The target was the oxygen regulatory protein NreC from Planctomycetota, or possibly one domain of it. Its site combined an exposed hydrophobic patch on a helix, rimmed by charged residues, with a neighbouring surface rich in arginine.

Target sequence: MSSIPKSVVLVDNHPVVVDSLTNRLNASGDFNVVASVSNSDKAFFDIMERVPDIVVMEMELPGRGATAVAEQVLQRLPATKIVVFTSYDADIYLDFALKVGVSGYILKTEPLDVLVEGLKSVCTGEKVYSASILDRLDFDPDQGEYFVKTHSYLSTLTLRQLQVLRHLVRGESVKEVAKTMTLSERAIESHKYRIMQKLGIHDRVELARFAIREGLMPA

Starting minibinder, 67 residues: MSLPEIFLITLDALLSDDDDDDDESEEEKVKYLLKVLVEYEPEKAGDDKAKYYYEYDGGDLKKYEVK

Predicted structure:
Amino acid sequence: MSSIPKSVVLVDNHPVVVDSLTNRLNASGDFNVVASVSNSDKAFFDIMERVPDIVVMEMELPGRGATAVAEQVLQRLPATKIVVFTSYDADIYLDFALKVGVSGYILKTEPLDVLVEGLKSVCTGEKVYSASILDRLDFDPDQGEYFVKTHSYLSTLTLRQLQVLRHLVRGESVKEVAKTMTLSERAIESHKYRIMQKLGIHDRVELARFAIREGLMPA
Amino acid sequence: MSLPEIFLITLDALLSDDDDDDDESEEEKVKYLLKVLVEYEPEKAGDDKAKYYYEYDGGDLKKYEVK
């Protein structure tokens, strides 16, 4: 029973992270990485076919989005646990992760051992968070849920819109963003338009200033 | 679960996503997922060249052998 390793699917587009985590987990004796994928839509095929015990995933990935993957996996595979392992800590990511019911949110600034020990805790039914993430959450004892203490001004954006916004503020063209996110240029233009309307922003200078103010890019 | 079933589930999720306000048509989403499926199947099997293609008819995904 406890001698059977838990199956893990890794979803991350950084090969060094995938290689390091795969080696560390496979060496642990507690986990077995059965697949690693860099695209959210391919990951969904892999996860649904393999029915892993654990999915370790990034919040931003190539493909049509982590939102559909995480929601559908948790709805359809109730025994599967999702743990976010990410460089991204903006409140909108935390709000999304809490909404869909992930079992953990660990930052890539942590040593890999923090993730591995966190996964062991997740297997016993616990939820795990990096300390800096947990500091931004409150616990509702009536609901038994964590929630973000303060809401981001970005809370009206979807995760796909946030991804588009981040690419735009880095100066990527619509064509470049479409290629990276595997969406049509028309879809990216539609997202850009709706982002601008939701934020009340009308030109690129305003967009850059907003992005710096909200922590989407360094000043 | 079979790849056709997974394809249909994924497509339904893309078409039903209430938080997704992009303007892509069903045809564009189908075309994309067919590409993902074709790429996934050879990658999983280690096959560099797919011997099959797929068509979606609005309700079912059909697999055809390349001859």

The patch comprised target Phe44, Phe45 and Met48, bordered by Asp41, Lys42, Asp46 and Glu49. The binder covered it with two helices, while the acidic loop between them reached toward target Arg64, Arg160 and Arg194. All structures and binding outcomes here were computed, and none was measured. Each trial edited the best design so far, called the template, and was judged against it.

## Trial 1: Leu14Trp + Lys44Arg

Leu14Trp + Lys44Arg was predicted to bind better and became the template. In the binder's first helix, Leu14 had only grazed target Arg64 and Arg160, whereas the broad tryptophan ring lay against Asp41 and Arg64. In the second helix, Arg44 kept the lysine's salt bridge to target Glu49 and added packing against it. Elsewhere, binder Tyr40 gained a hydrogen bond to target Asp46, and the loop lost its salt bridges to target Arg160. This trial alone could not divide the credit between the edits.

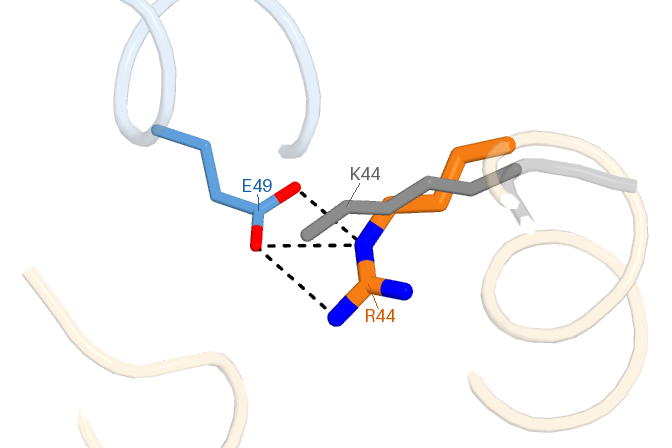
Lys44Arg beside target Glu49, with the old side chain in gray, the new one in orange and the target's residues in blue. The close-ups each come from a single predicted structure, whose polar contacts are dashed; a bond that most other predictions lack is treated as absent in the text.

## Trial 2: Asp19Glu + Glu43Arg

Asp19Glu + Glu43Arg came out behind in the prediction. The longer acid at loop position 19 made fuller contact with target Thr158. In the second helix, however, Glu43 had paired with target Lys42, and arginine found no lasting partner. Reversing a charge next to that lysine was the likelier cost, though neither edit was tested alone.

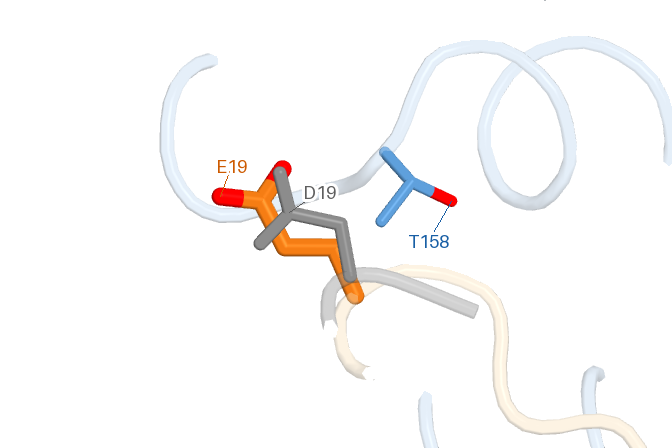
Asp19Glu beside target Thr158.

## Trial 3: Val36Glu

Val36Glu was predicted to be strongly deleterious. The valine, in the second helix, had nestled among target Asp41, Lys42 and Phe45. The edited binder could not be placed reliably, so there were no new contacts to read. Plausibly, a carboxylate was costly to bury between an aromatic ring and another acid.

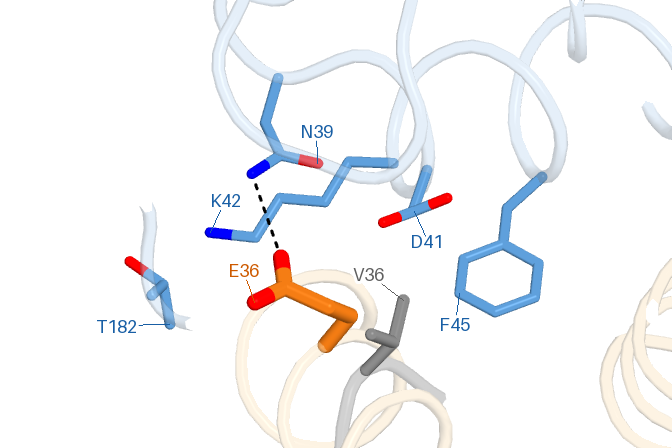
Val36Glu with target Asn39, Asp41, Lys42, Phe45 and Thr182.

## Trial 4: Thr10Tyr

Thr10Tyr came out ahead in the prediction and was carried forward. From the first helix, threonine had touched only target Phe44. Tyrosine kept that contact and also reached target Asp41, resting against it and forming a hydrogen bond. A ring tipped with a hydroxyl seemed well suited to this boundary between hydrophobic patch and polar rim. Nearby, binder Trp14 let go of Asp41, and target Arg64 switched its salt bridge from binder Glu24 to Asp17.

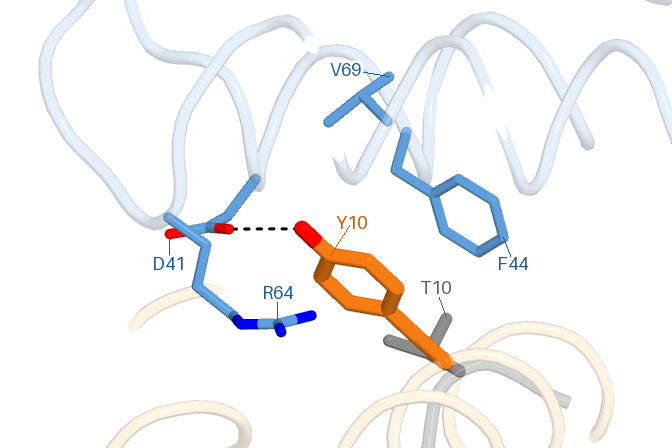
Thr10Tyr with target Asp41, Phe44, Arg64 and Val69.

## Trial 5: Ile9Leu + Asp23Ala

Ile9Leu + Asp23Ala was predicted to be neutral, so the template stood. In the first helix, leucine retained the isoleucine's contact with target Arg76 but not with Phe44. In the loop, alanine sat against target Ala187 just as aspartate had. Both edits appeared tolerable, although opposing effects could have cancelled.

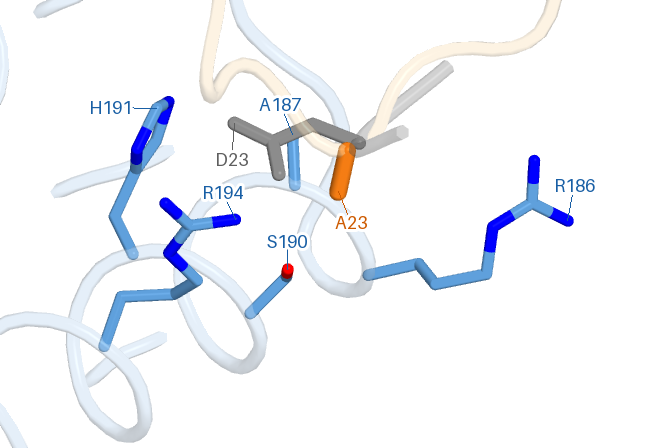
Asp23Ala with target Arg186, Ala187, Ser190, His191 and Arg194.

## Trial 6: Ala13Tyr

Ala13Tyr came out level in the prediction and was not kept. This first-helix alanine had touched target Gln72. Tyrosine extended the contact to Thr67 and Ala68 and hydrogen-bonded to Glu71. Other contacts shifted both ways, with binder Ile9, for instance, leaving target Phe44. The larger footprint brought no net gain, perhaps because polar groups at the edge were already well served by water.

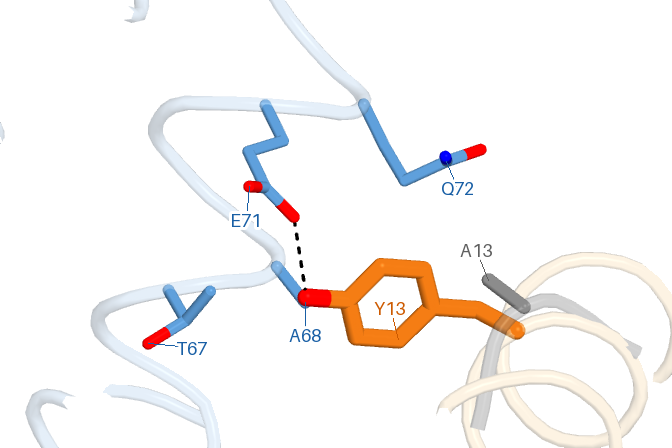
Ala13Tyr with target Thr67, Ala68, Glu71 and Gln72.

## Trial 7: Pro4Gln

Pro4Gln was predicted to be beneficial and joined the template. Neither residue made a persistent contact with the target, and the only other change was that binder Leu3 came away from target Phe45. The contacts therefore did not explain the gain. An effect on the start of the first helix was possible, since proline constrains the backbone as glutamine does not.

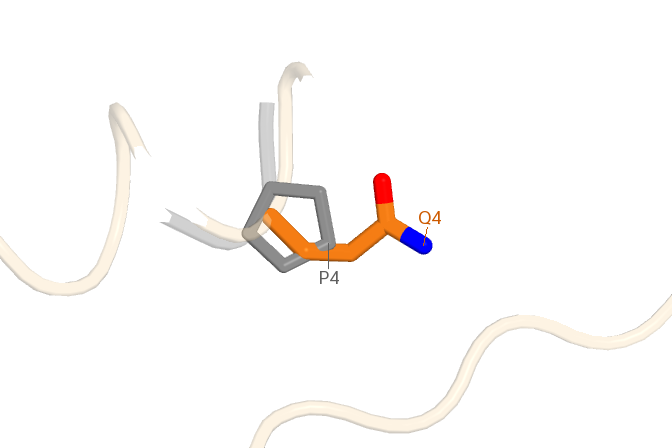
Pro4Gln, with no target residue near enough to be drawn.

## Trial 8: Arg44Lys

With Arg44Lys, the design was predicted to bind worse. Lysine still formed the salt bridge to target Glu49 but lacked the arginine's packing, and binder Tyr40 lost its hydrogen bond to target Asp46. This reversion isolated one edit from trial 1 and suggested that arginine offered more than charge, probably through its longer reach and flat guanidinium group.

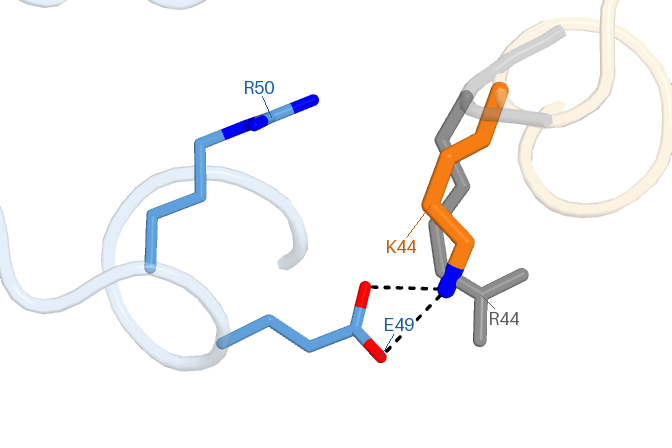
Arg44Lys with target Glu49 and Arg50.

## Trial 9: Ile6Trp

Ile6Trp fell far behind in the prediction. From the first helix, isoleucine had sat in the middle of the patch, touching target Phe44, Phe45, Met48 and Glu49. Tryptophan kept the hydrophobic partners but exchanged Glu49 for Arg76, and binder Met1 came off target Met48. Those changes hardly accounted for so large a loss. Most likely the rigid indole fitted poorly in a space that suited a compact, branched side chain.

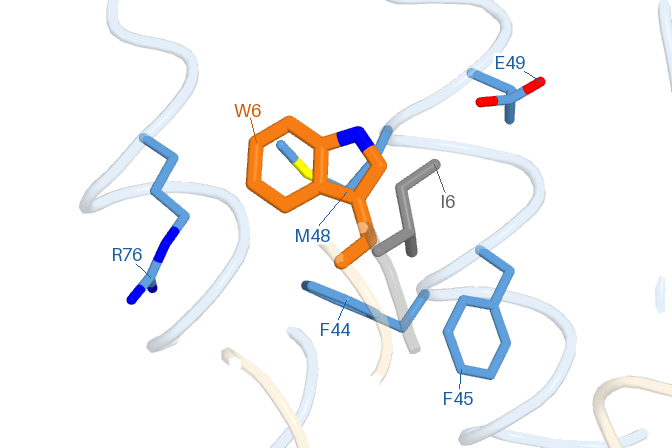
Ile6Trp with target Phe44, Phe45, Met48, Glu49 and Arg76.

## Trial 10: Ala13Tyr + Arg44Lys

Ala13Tyr + Arg44Lys was predicted to be deleterious. Binder Tyr13 again reached beyond target Gln72 to Ala68 and Glu71, while Lys44 again kept only the salt bridge to target Glu49. Given how each edit had fared alone, the lysine probably caused the loss, and the tyrosine's extra contacts did not make up for it.

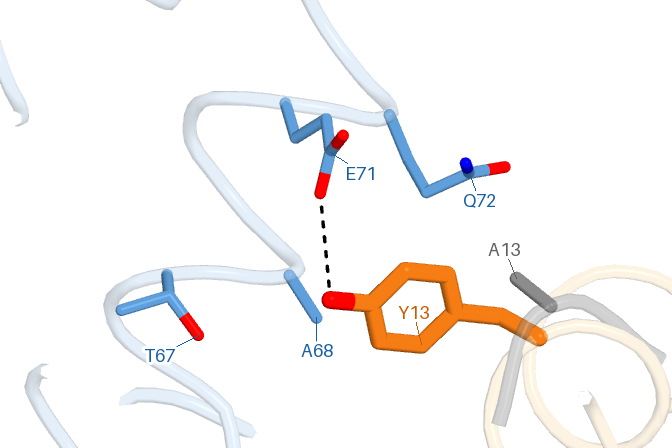
Ala13Tyr with target Thr67, Ala68, Glu71 and Gln72.

## Trial 11: Tyr40Ile

Tyr40Ile was predicted to bind much worse. This second-helix tyrosine had lain across target Lys42, Phe45 and Asp46, hydrogen-bonding to Asp46 and Glu49. Isoleucine still touched Lys42 and Phe45 but had no hydroxyl to offer the acids. Binder Arg44 picked up a salt bridge to target Asp46, yet also came near the like charge of target Arg50. Hydrophobic bulk alone apparently could not replace a ring that served both patch and rim.

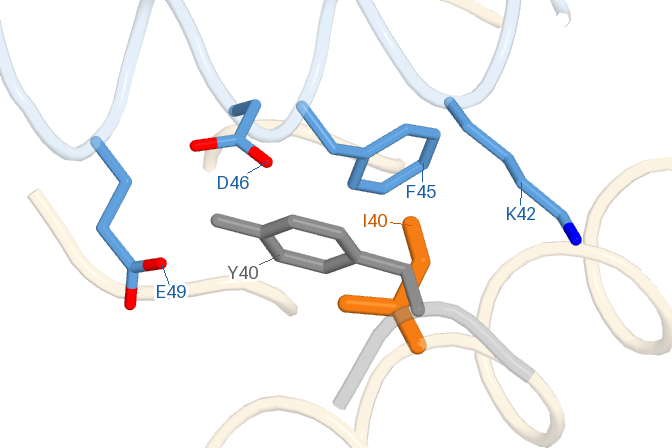
Tyr40Ile with target Lys42, Phe45, Asp46 and Glu49.

## Trial 12: Tyr10Met

The prediction put Tyr10Met behind the template. Methionine preserved the contact with target Phe44 but gave up both the packing and the hydrogen bond at Asp41. It thus resembled the original threonine, supporting the idea that tyrosine's advantage lay in engaging that aspartate as well.

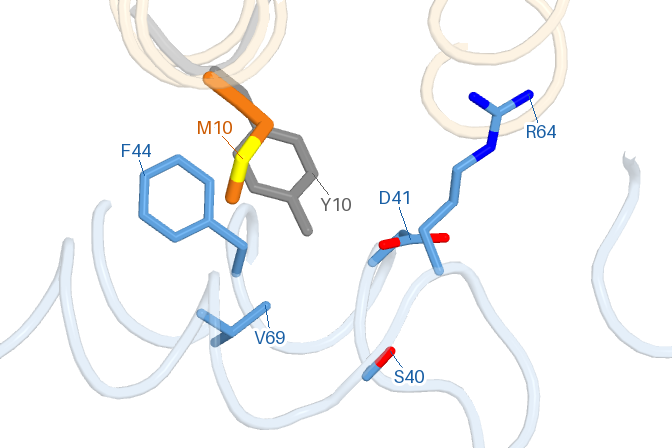
Tyr10Met with target Ser40, Asp41, Phe44, Arg64 and Val69.

## Trial 13: Asp21Pro

Asp21Pro was predicted to bind about as well as the template and was not adopted. The loop aspartate had formed a hydrogen bond to target Gln161 and a salt bridge to Arg194, whereas proline merely leaned on Arg194. Binder Asp22 also lost its hydrogen bond to target His191. These polar contacts may have been worth little, or proline may have repaid their loss by stiffening the loop.

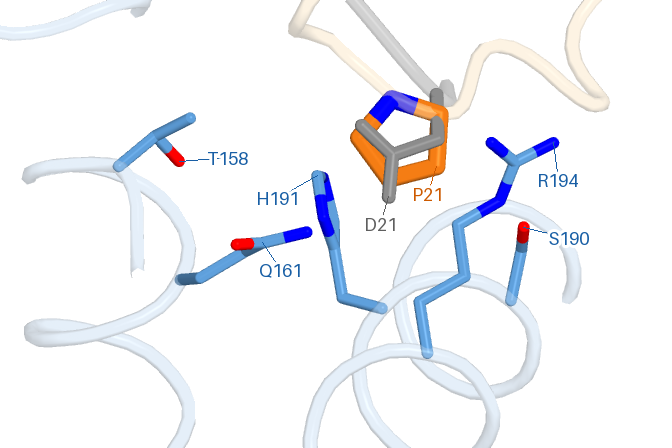
Asp21Pro with target Thr158, Gln161, Ser190, His191 and Arg194.

## Trial 14: Val36Leu

For Val36Leu, the predicted effect was deleterious. Leucine stayed against target Asp41 and Lys42 but lost the valine's contact with Phe45. Leucine branches one carbon farther from the backbone, which may have put its methyl groups out of position for that ring.

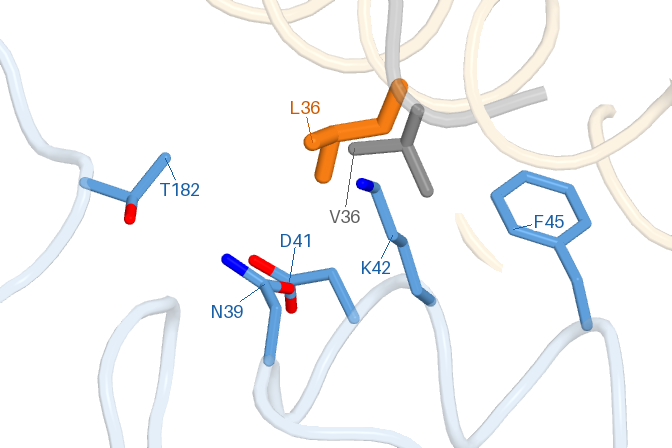
Val36Leu with target Asn39, Asp41, Lys42, Phe45 and Thr182.

## Trial 15: Arg44Asn

Arg44Asn came out behind in the prediction. Short and uncharged, asparagine lost the arginine's hold on target Glu49 and found no steady replacement. Binder Glu43 lost its salt bridge to target Lys42, and binder Tyr40 its hydrogen bond to target Asp46. As in trial 8, arginine seemed to support its neighbours besides making contacts of its own.

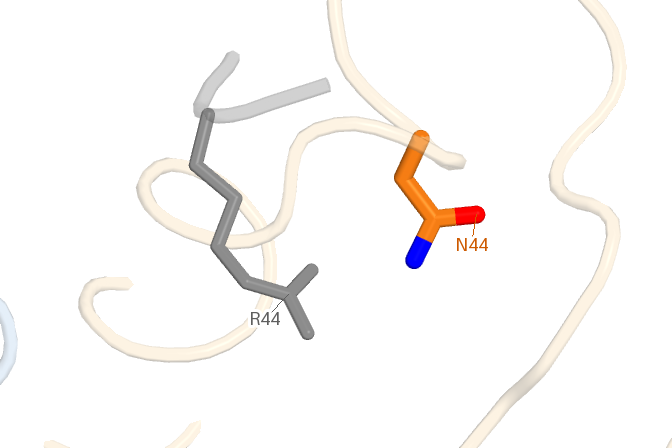
Arg44Asn, with the old binder superimposed on the new pose and no target residue near enough to be drawn.

## Trial 16: Val36Ile

Val36Ile was predicted to be neutral, and valine stayed. Isoleucine touched the same target residues, Asp41, Lys42 and Phe45. It matches leucine in size but shares valine's branching at the beta carbon, so shape near the backbone appeared to matter more than one extra carbon.

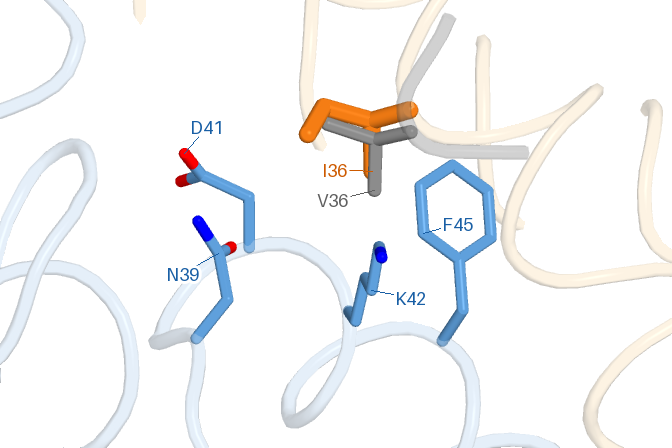
Val36Ile with target Asn39, Asp41, Lys42 and Phe45.

## Trial 17: Ile9Lys

Ile9Lys was predicted to bind far worse. Isoleucine had rested against target Arg76, which lysine scarcely brushed. Farther off, the binder's loop lost hydrogen bonds to target Ser190 and His191, and binder Tyr32 left target Thr182. Since leucine had seemed tolerable here, the likely problem was replacing a hydrophobic side chain with a positive charge beside an arginine.

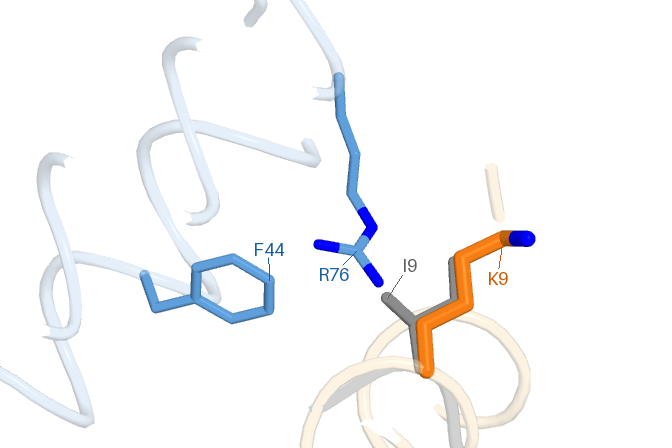
Ile9Lys with target Phe44 and Arg76.

## The final design

The best design carried Pro4Gln + Thr10Tyr + Leu14Trp + Lys44Arg. It was predicted to bind far better than the starting design, and its interface was modelled with confidence.

Final sequence: MSLQEIFLIYLDAWLSDDDDDDDESEEEKVKYLLKVLVEYEPERAGDDKAKYYYEYDGGDLKKYEVK

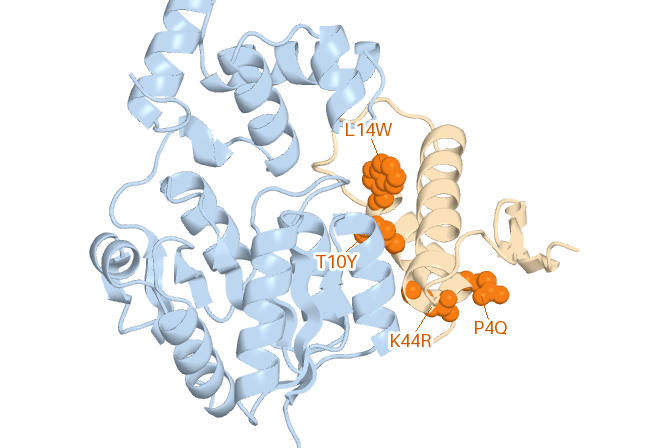
The whole final complex, with the target in pale blue, the binder in pale orange and the side chains that differ from the start as orange spheres.

## What this target wants from a binder

Over the target's hydrophobic patch, the predictions favored compact, branched side chains: isoleucine at binder position 6, and valine or isoleucine at 36. Position 9, beside target Arg76, suited an aliphatic residue. Where the patch met its acidic rim, they favored tyrosines at binder positions 10 and 40, each laying its ring on a phenylalanine while hydrogen-bonding to the rim. Arginine at binder position 44 served target Glu49 better than lysine or asparagine did, and an acid at 43 was probably preferred opposite target Lys42.

Binder Gln4 helped without any steady contact, and Trp14 was never tested alone. A larger footprint at position 13 gained nothing, and the loop acid at 21, and possibly that at 23, could be replaced. The edits to avoid above all, by these predictions, were those that put an acid at binder position 36, a positive charge at 9 or a bulky ring at 6, or that traded Tyr40 for a purely aliphatic side chain.